Engineer: The target is an OB fold (BOF) protein from Gammaproteobacteria: MSYRKNLQPALLALFLVCMAQAASAHHGWSGNTAGEIEITGVVETGVSLSGPHGTMQIRDDEGQLWDITLAPGPRTHRSGLKESTVPLGETVTVQGQRNEDMEMYEAKVRRVIWNGKEFDVYPPK

The starting minibinder is: MAELSEEEVLRMLILYYYYEYEYDGDEEEAEEFISFFLNRNFSSKQRARYYRIAMEMFMEMMRRRRQ

Co-folded model of the target and the binder:
């Protein structure tokens, strides 16, 4: 048996975790602990699932643009919230937790509400 | 040139999805590493392609498991 086998998933995962410590957390997703928030706004950037988690941008009635963090792609898709579900310009309400950095308008949300439909990207257990 | 192959990138992303989806794991550290690694090695278009392919592969794997 050759010792040149591909890296085992567990060993690769362990290596990746070690490397992550050097990268420093700089995305606001990890700091979404500043309390419950509900935002109603117009979709300016639609749902995107082409990253580590789903994203969208909405503008509230005061003109503030919010960066919305959804669940990772498979989980967000399973909720029914797909990239084509909510057209640009539609009004949605999102519910979740605000980013602790008050200079950033960012929230990680568990639920998106549109046109009477509820999309639980993080459903209650 | 010590760059991961396409297959290795897809495996890493599928492991990430599996960890988050199946175990409700703490995906934040893994997400940080994956984002850092991919951002340094691939263009935004290539990264989007990888995430999409991996998502499709993962969802097919999960569909087959439900037999």
């Amino acid at each position: 048996m050759s010792y040149r086998k591909n890296l085992q998933p567990a060993l690769l995962a362990l290596f990746l975790v070690c490397m992550a410590q050097a990268a420093s957390a700089h995305h606001g997703w990890s700091g979404n602990t500043a309390g419950e928030i509900e935002i109603t706004g117009v979709v300016e950037t639609g749902v995107s699932l082409s990253g580590p988690h789903g994203t969208m941008q909405i503008r509230d009635d005061e003109g503030q643009l919010w960066d919305i963090t959804l669940a990772p792609g498979p989980r967000t898709h399973r909720s029914g919230l797909k990239e084509s579900t909510v057209p640009l310009g539609e009004t949605v309400t999102v519910q979740g937790q605000r980013n602790e950095d008050m200079e950033m308008y960012e929230a990680k949300v568990r639920r998106v509400i549109w046109n009477g439909k509820e999309f639980d990207v993080y459903p209650p257990k | 040139m010590a760059e991961l192959s396409e297959e290795e990138v897809l495996r890493m992303l599928i492991l990430y999805y599996y960890y988050e989806y199946e175990y409700d794991g703490d995906e934040e550290e893994a997400e940080e590493f994956i984002s850092f690694f991919l951002n340094r090695n691939f263009s935004s278009k290539q990264r989007a392609r990888y995430y999409r392919i991996a998502m499709e592969m993962f969802m097919e794997m999960m569909r087959r498991r439900r037999q």

Analyst: All structures and effects of substitutions here are inferred from computational predictions, not measured.

Engineer: Binder Glu20 lies against target Pro72 and forms a salt bridge with Arg75. Give me a call on E20M: keep, cut, or indifferent?

Analyst: Cut; predicted binding worsens. Methionine retains the packing and a backbone hydrogen bond to target Arg75, but the binder shifts. Losing the charge pair is the likely cost.

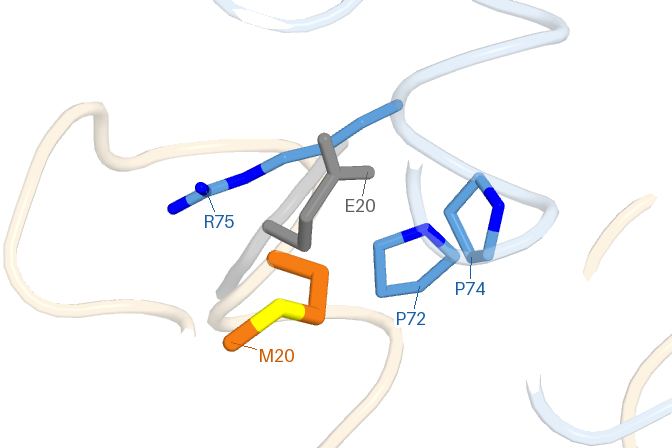
E20M near target Pro72, Pro74 and Arg75 (blue), with the old side chain gray, the new one orange, and the old binder overlaid on the new pose. These views use one predicted model apiece and draw its polar contacts as dashes; the discussion ignores those that don't recur across predictions.

Engineer: Does E20D, shortening that same glutamate, reduce the binder's hold?

Analyst: No, the predicted hold becomes firmer, so E20D enters the parent sequence. Aspartate keeps the salt bridge, and a shifted pose brings binder Tyr16 and Glu27 against target Pro72. The shorter acid may allow a closer fit.

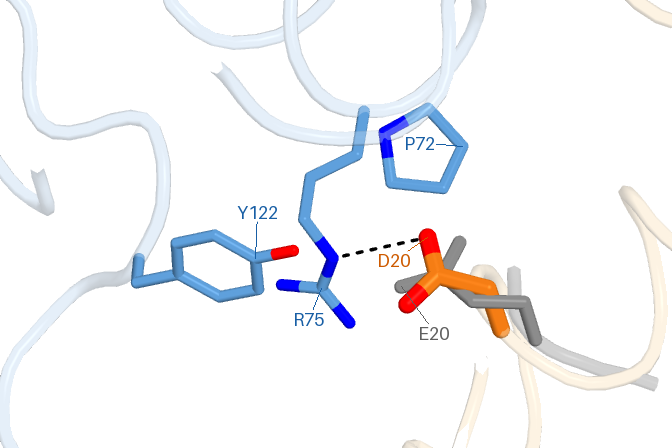
E20D with target Pro72, Arg75 and Tyr122.

Engineer: Binder Ser35 grazes target Pro52, while binder Tyr51 covers target Ser50, Gly51 and Pro52. Tell me whether S35N/Y51W affects binding.

Analyst: It seems to: modelled binding improves, and both are carried forward. Asn35 stays peripheral, Trp51 rests on target Gly51 and Pro52, and binder Tyr17 gains a hydrogen bond to that glycine's backbone. A broader ring may suit this loop, though neither substitution is tested alone.

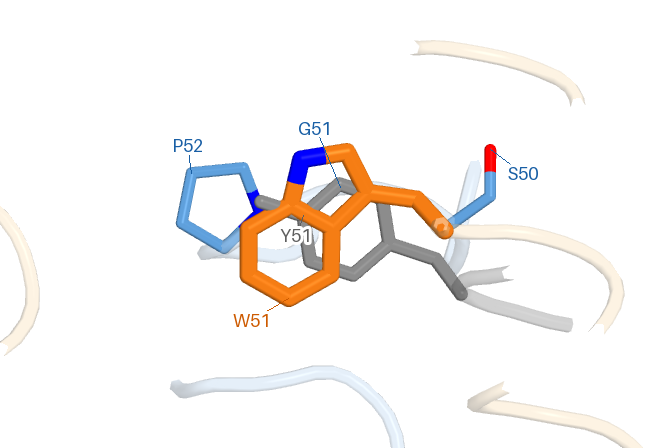
Y51W with target Ser50, Gly51 and Pro52.

Engineer: Binder Phe33 contacts target Leu14 and Cys18. Can F33M be regarded as beneficial?

Analyst: No, it is predicted to be inconsequential, so Phe33 stays. The pose shifts and methionine meets target Phe15 instead, suggesting that this helix accepts either hydrophobic side chain.

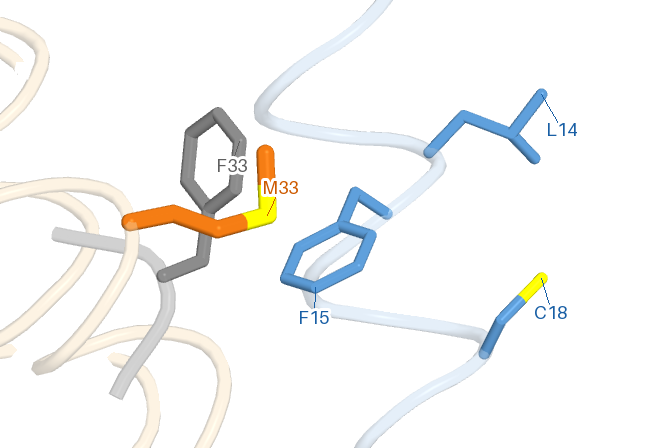
F33M with target Leu14, Phe15 and Cys18.

Engineer: Binder Met12 has no stable contact, and Met59 touches target Pro74 and His77. Is the M12A/M59Y variant a stronger binder?

Analyst: No, it's predicted to be far weaker. Tyr59 keeps both contacts and adds a hydrogen bond to the target's Gly73 backbone, while Ala12 remains uninvolved. The contacts don't explain the drop.

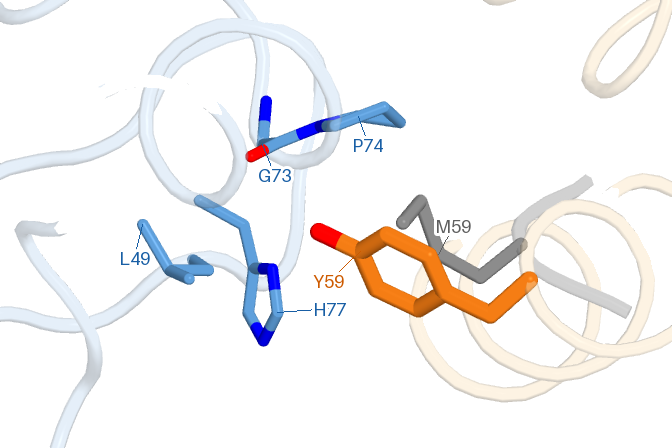
M59Y with target Gly73, Pro74 and His77.

Engineer: Binder loop residue Asp24 forms salt bridges with target Arg75 and Lys125. Is D24N a keep, a cut, or indifferent?

Analyst: Cut; computed binding worsens. Asparagine still hydrogen-bonds to Arg75, but both salt bridges disappear. Contacts gained elsewhere don't compensate, which suggests that the negative charge matters.

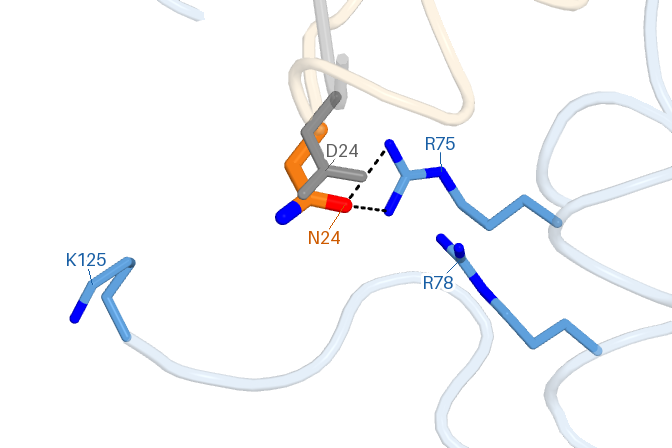
D24N with target Arg75, Arg78 and Lys125.

Engineer: Binder Glu27 only brushes target His53, Pro72 and Tyr122, while binder Met55 sits against target Leu49, Gly73 and Pro74. Does E27I/M55F loosen the hold?

Analyst: No, the modelled hold tightens, and both join the parent sequence. Ile27 settles on target Pro72, and Phe55 keeps methionine's contacts while adding target Ser50. Better nonpolar packing at either position could account for the gain.

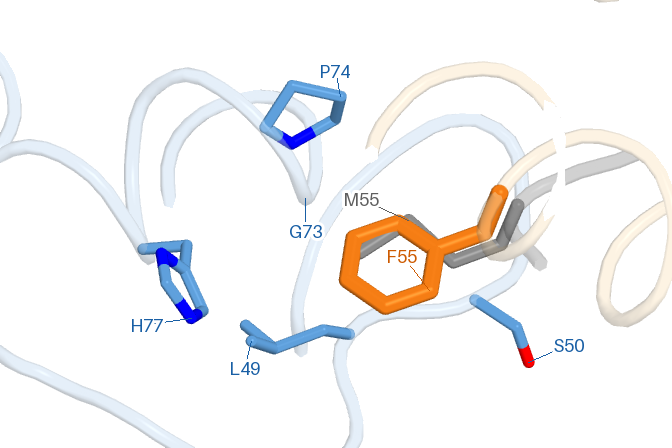
M55F with target Leu49, Ser50, Gly73 and Pro74.

Engineer: Binder Asp20 pairs with target Arg75, and binder Tyr21 lies along target Pro74, Arg75 and Arg78. Tell me whether D20G/Y21D changes binding.

Analyst: It seems to: predicted binding weakens sharply. The pose shifts, and Gly20 hardly reaches Arg75. Asp21 forms a salt bridge with Arg78, apparently too little to replace the original charge pair and ring packing. Glycine may also destabilize the binder's first helix.

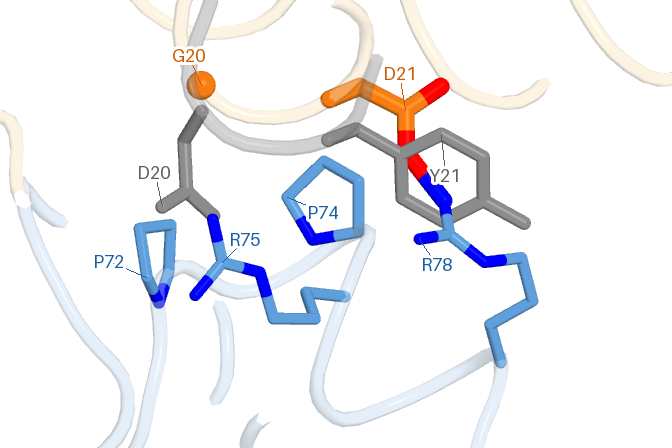
D20G/Y21D with target Pro72, Pro74, Arg75 and Arg78.

Engineer: Binder Tyr19 hydrogen-bonds to the backbone of target Met19, and binder Trp51 covers target Gly51 and Pro52. Is Y19F/W51L beneficial for engagement?

Analyst: No, it is predicted to be highly detrimental. Phe19 still touches the methionine but lacks the bonding hydroxyl. Leu51 stays on the loop, while packing around target Pro72 and Arg75 thins. The missing bond, the smaller side chain at 51, or both could be responsible.

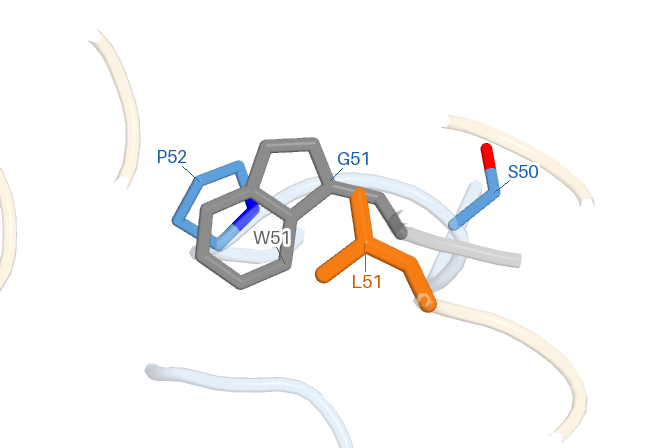
W51L with target Ser50, Gly51 and Pro52.

Engineer: Y21L/D24G replaces the binder's ring on target Pro74, Arg75 and Arg78, and its loop acid paired with Arg75. Is this variant stronger?

Analyst: No, it's expected to bind more weakly. In a shifted pose, Leu21 reaches both arginines but misses Pro74, and Gly24 makes no salt bridge. The lost charge probably contributes, as with D24N, although leucine's share is unknown.

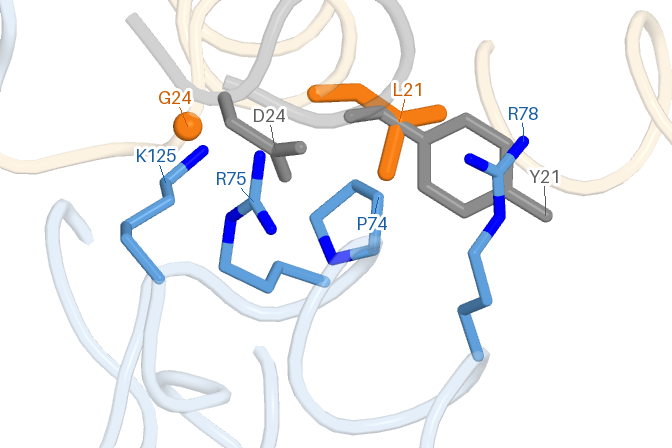
Y21L/D24G with target Pro74, Arg75 and Arg78.

Engineer: Binder Asp20 and Arg52 form salt bridges with target Arg75 and Glu83, respectively. What's your call on D20Y/R52N?

Analyst: Cut; predicted binding is far worse. The binder shifts, with Tyr20 touching only target Pro72 and Asn52 hydrogen-bonding to target Ser50. Removing both charge pairs is a plausible cause.

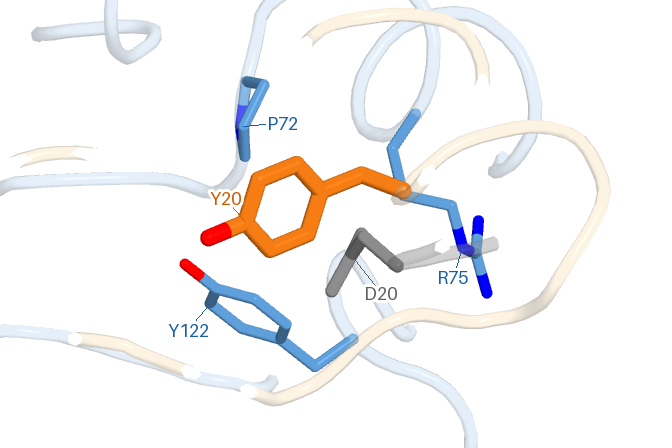
D20Y with target Pro72, Arg75 and Tyr122.

Engineer: D20V/F33R replaces that same aspartate and the binder's ring against target Leu14, Phe15 and Cys18. Does it reduce the hold?

Analyst: Yes, the computed hold is greatly reduced. Val20 keeps target Pro72 but loses Arg75, and binder Arg33 only skims Cys18. The variant probably suffers from putting a nonpolar group beside a charge, a charge beside a nonpolar patch, or both.

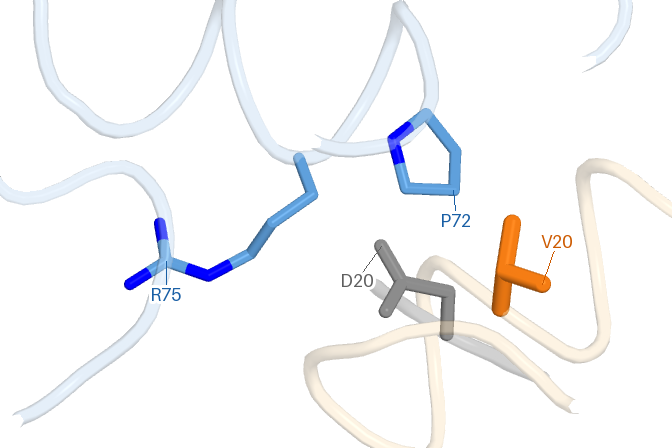
D20V with target Pro72 and Arg75.

Engineer: Binder Tyr16 hydrogen-bonds to the target's Pro52 backbone, and binder Phe55 contacts target Leu49, Ser50, Gly73 and Pro74. Does Y16F/F55W affect binding?

Analyst: It seems to: modelled binding falls steeply. Phe16 loses the hydrogen bond, although both new rings touch more of the target, with Trp55 reaching target His77. The hydroxyl may matter, or tryptophan may be too bulky here; the pair can't distinguish these.

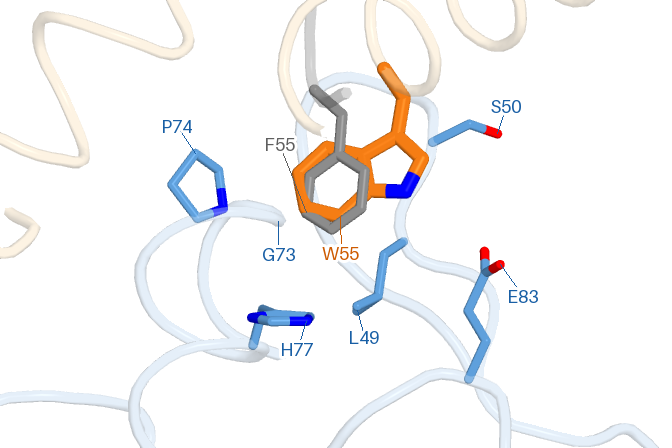
F55W with target Leu49, Ser50, Gly73, Pro74 and His77.

Engineer: Binder Leu15 lightly touches target Phe15 and Met19, and binder Asp20 engages target Pro72 and Arg75. Can L15E/D20Y be considered beneficial?

Analyst: No, it is strongly detrimental in the prediction. Glu15 stays marginal, while Tyr20 keeps Pro72 and loses Arg75. Every variant so far without an acid at binder position 20 fares worse, pointing to that salt bridge, though L15E may contribute.

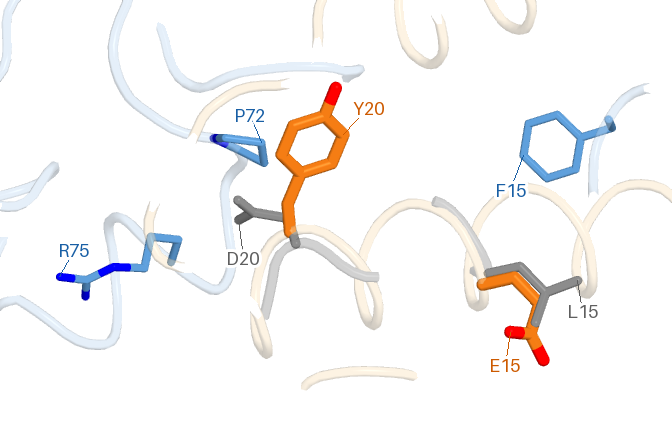
L15E/D20Y with target Phe15, Pro72 and Arg75.

Engineer: Leu4, near the binder's N-terminus, touches target Gln8 and Leu11. Is the L4W variant a stronger binder?

Analyst: No, it's predicted to bind about as well, and Leu4 stays. Tryptophan retains only the Leu11 contact, so extra bulk appears to offer little here.

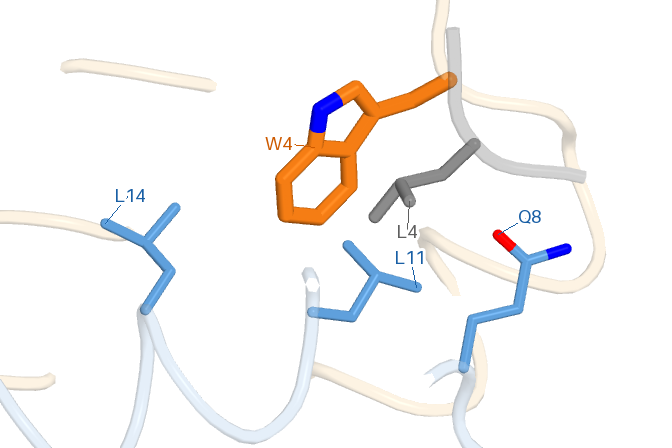
L4W with target Gln8, Leu11 and Leu14.

Engineer: Binder Tyr19 bonds to the target's Met19 backbone, while binder Glu31 touches target Pro52 and hydrogen-bonds to His53. Keep, cut, or indifferent on Y19S/E31Q?

Analyst: Cut; expected binding is much worse. The pose moves, Ser19 just grazes target His53, and binder Gln31 has no lasting contact. Losing both hydrogen bonds and the accompanying packing probably explains it.

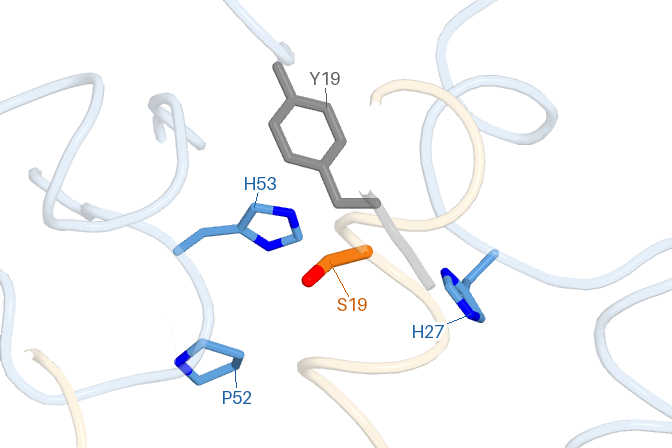
Y19S with target His27, Pro52 and His53, the old binder overlaid on the new pose.

Engineer: Binder Tyr21 rests on target Pro74, Arg75 and Arg78. Does Y21F weaken the hold?

Analyst: No, the predicted hold is essentially unaffected, and the parent sequence keeps Tyr21. Phenylalanine preserves the packing and the backbone hydrogen bond to Arg78, so this hydroxyl looks dispensable.

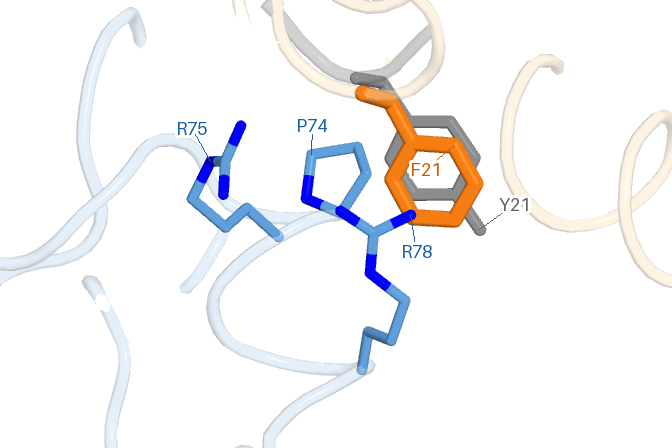
Y21F with target Pro74, Arg75 and Arg78.

Engineer: Binder Gly25 has no consistent contact, and Glu29 brushes target Cys18, Gln21 and Ala22. Tell me whether G25N/E29F affects binding.

Analyst: It seems to: computed binding weakens greatly. Neither new residue holds a target contact, but the pose shifts and binder Tyr16 and Tyr17 lose their hydrogen bonds to the target backbone. The effect looks indirect, perhaps because the binder's loop needs glycine's flexibility.

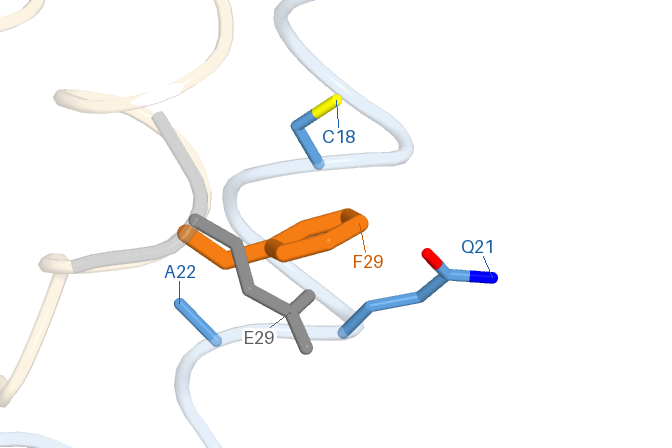
E29F with target Cys18, Gln21 and Ala22.

Engineer: Which design is best overall?

Analyst: The one carrying E20D/E27I/S35N/Y51W/M55F, which has a confidently modelled interface and is predicted to bind far better than the start: MAELSEEEVLRMLILYYYYDYEYDGDIEEAEEFINFFLNRNFSSKQRARYWRIAFEMFMEMMRRRRQ

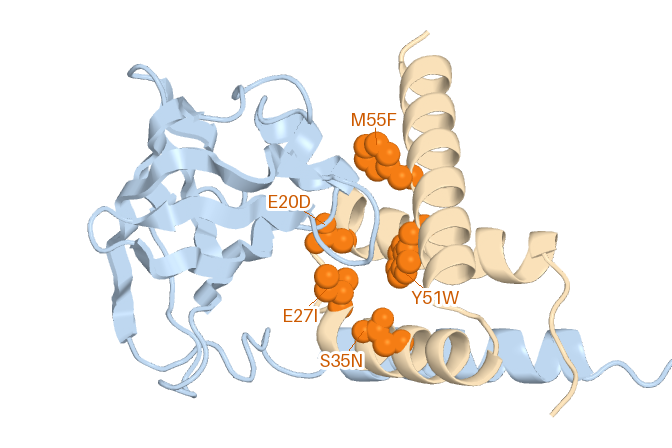
The final complex, with the target pale blue, the binder pale orange, and side chains that differ from the start as orange spheres.

Engineer: What does this target want from a binder?

Analyst: The predictions most clearly favor negative charge around target Arg75, supplied by binder positions 20 and 24, with aspartate preferred over glutamate at 20.

They also favor nonpolar packing on the target's prolines: binder Trp51 on Pro52, Ile27 on Pro72, and Phe55 and a ring at 21 on Pro74. The gains at 27, 51 and 55 come from paired substitutions, so individual credit is uncertain. Binder position 33 accepts phenylalanine or methionine against the target's hydrophobic helix, and position 4 accepts leucine or tryptophan.

The favored design also has hydrogen bonds from binder Tyr16, Tyr17 and Tyr19 to the target backbone, and it pairs binder Glu31 and Arg52 with target His53 and Glu83, respectively, though none of these is tested alone.

The predictions argue against neutralizing either acid near Arg75. Less certainly, they disfavor removing the bonding hydroxyls, putting a charge at binder position 33, or altering Gly25 and Glu29 together. Extra contacts are no guarantee: the variants with larger side chains, tryptophan at 55 or tyrosine at 59, gain contacts yet are predicted to bind far worse.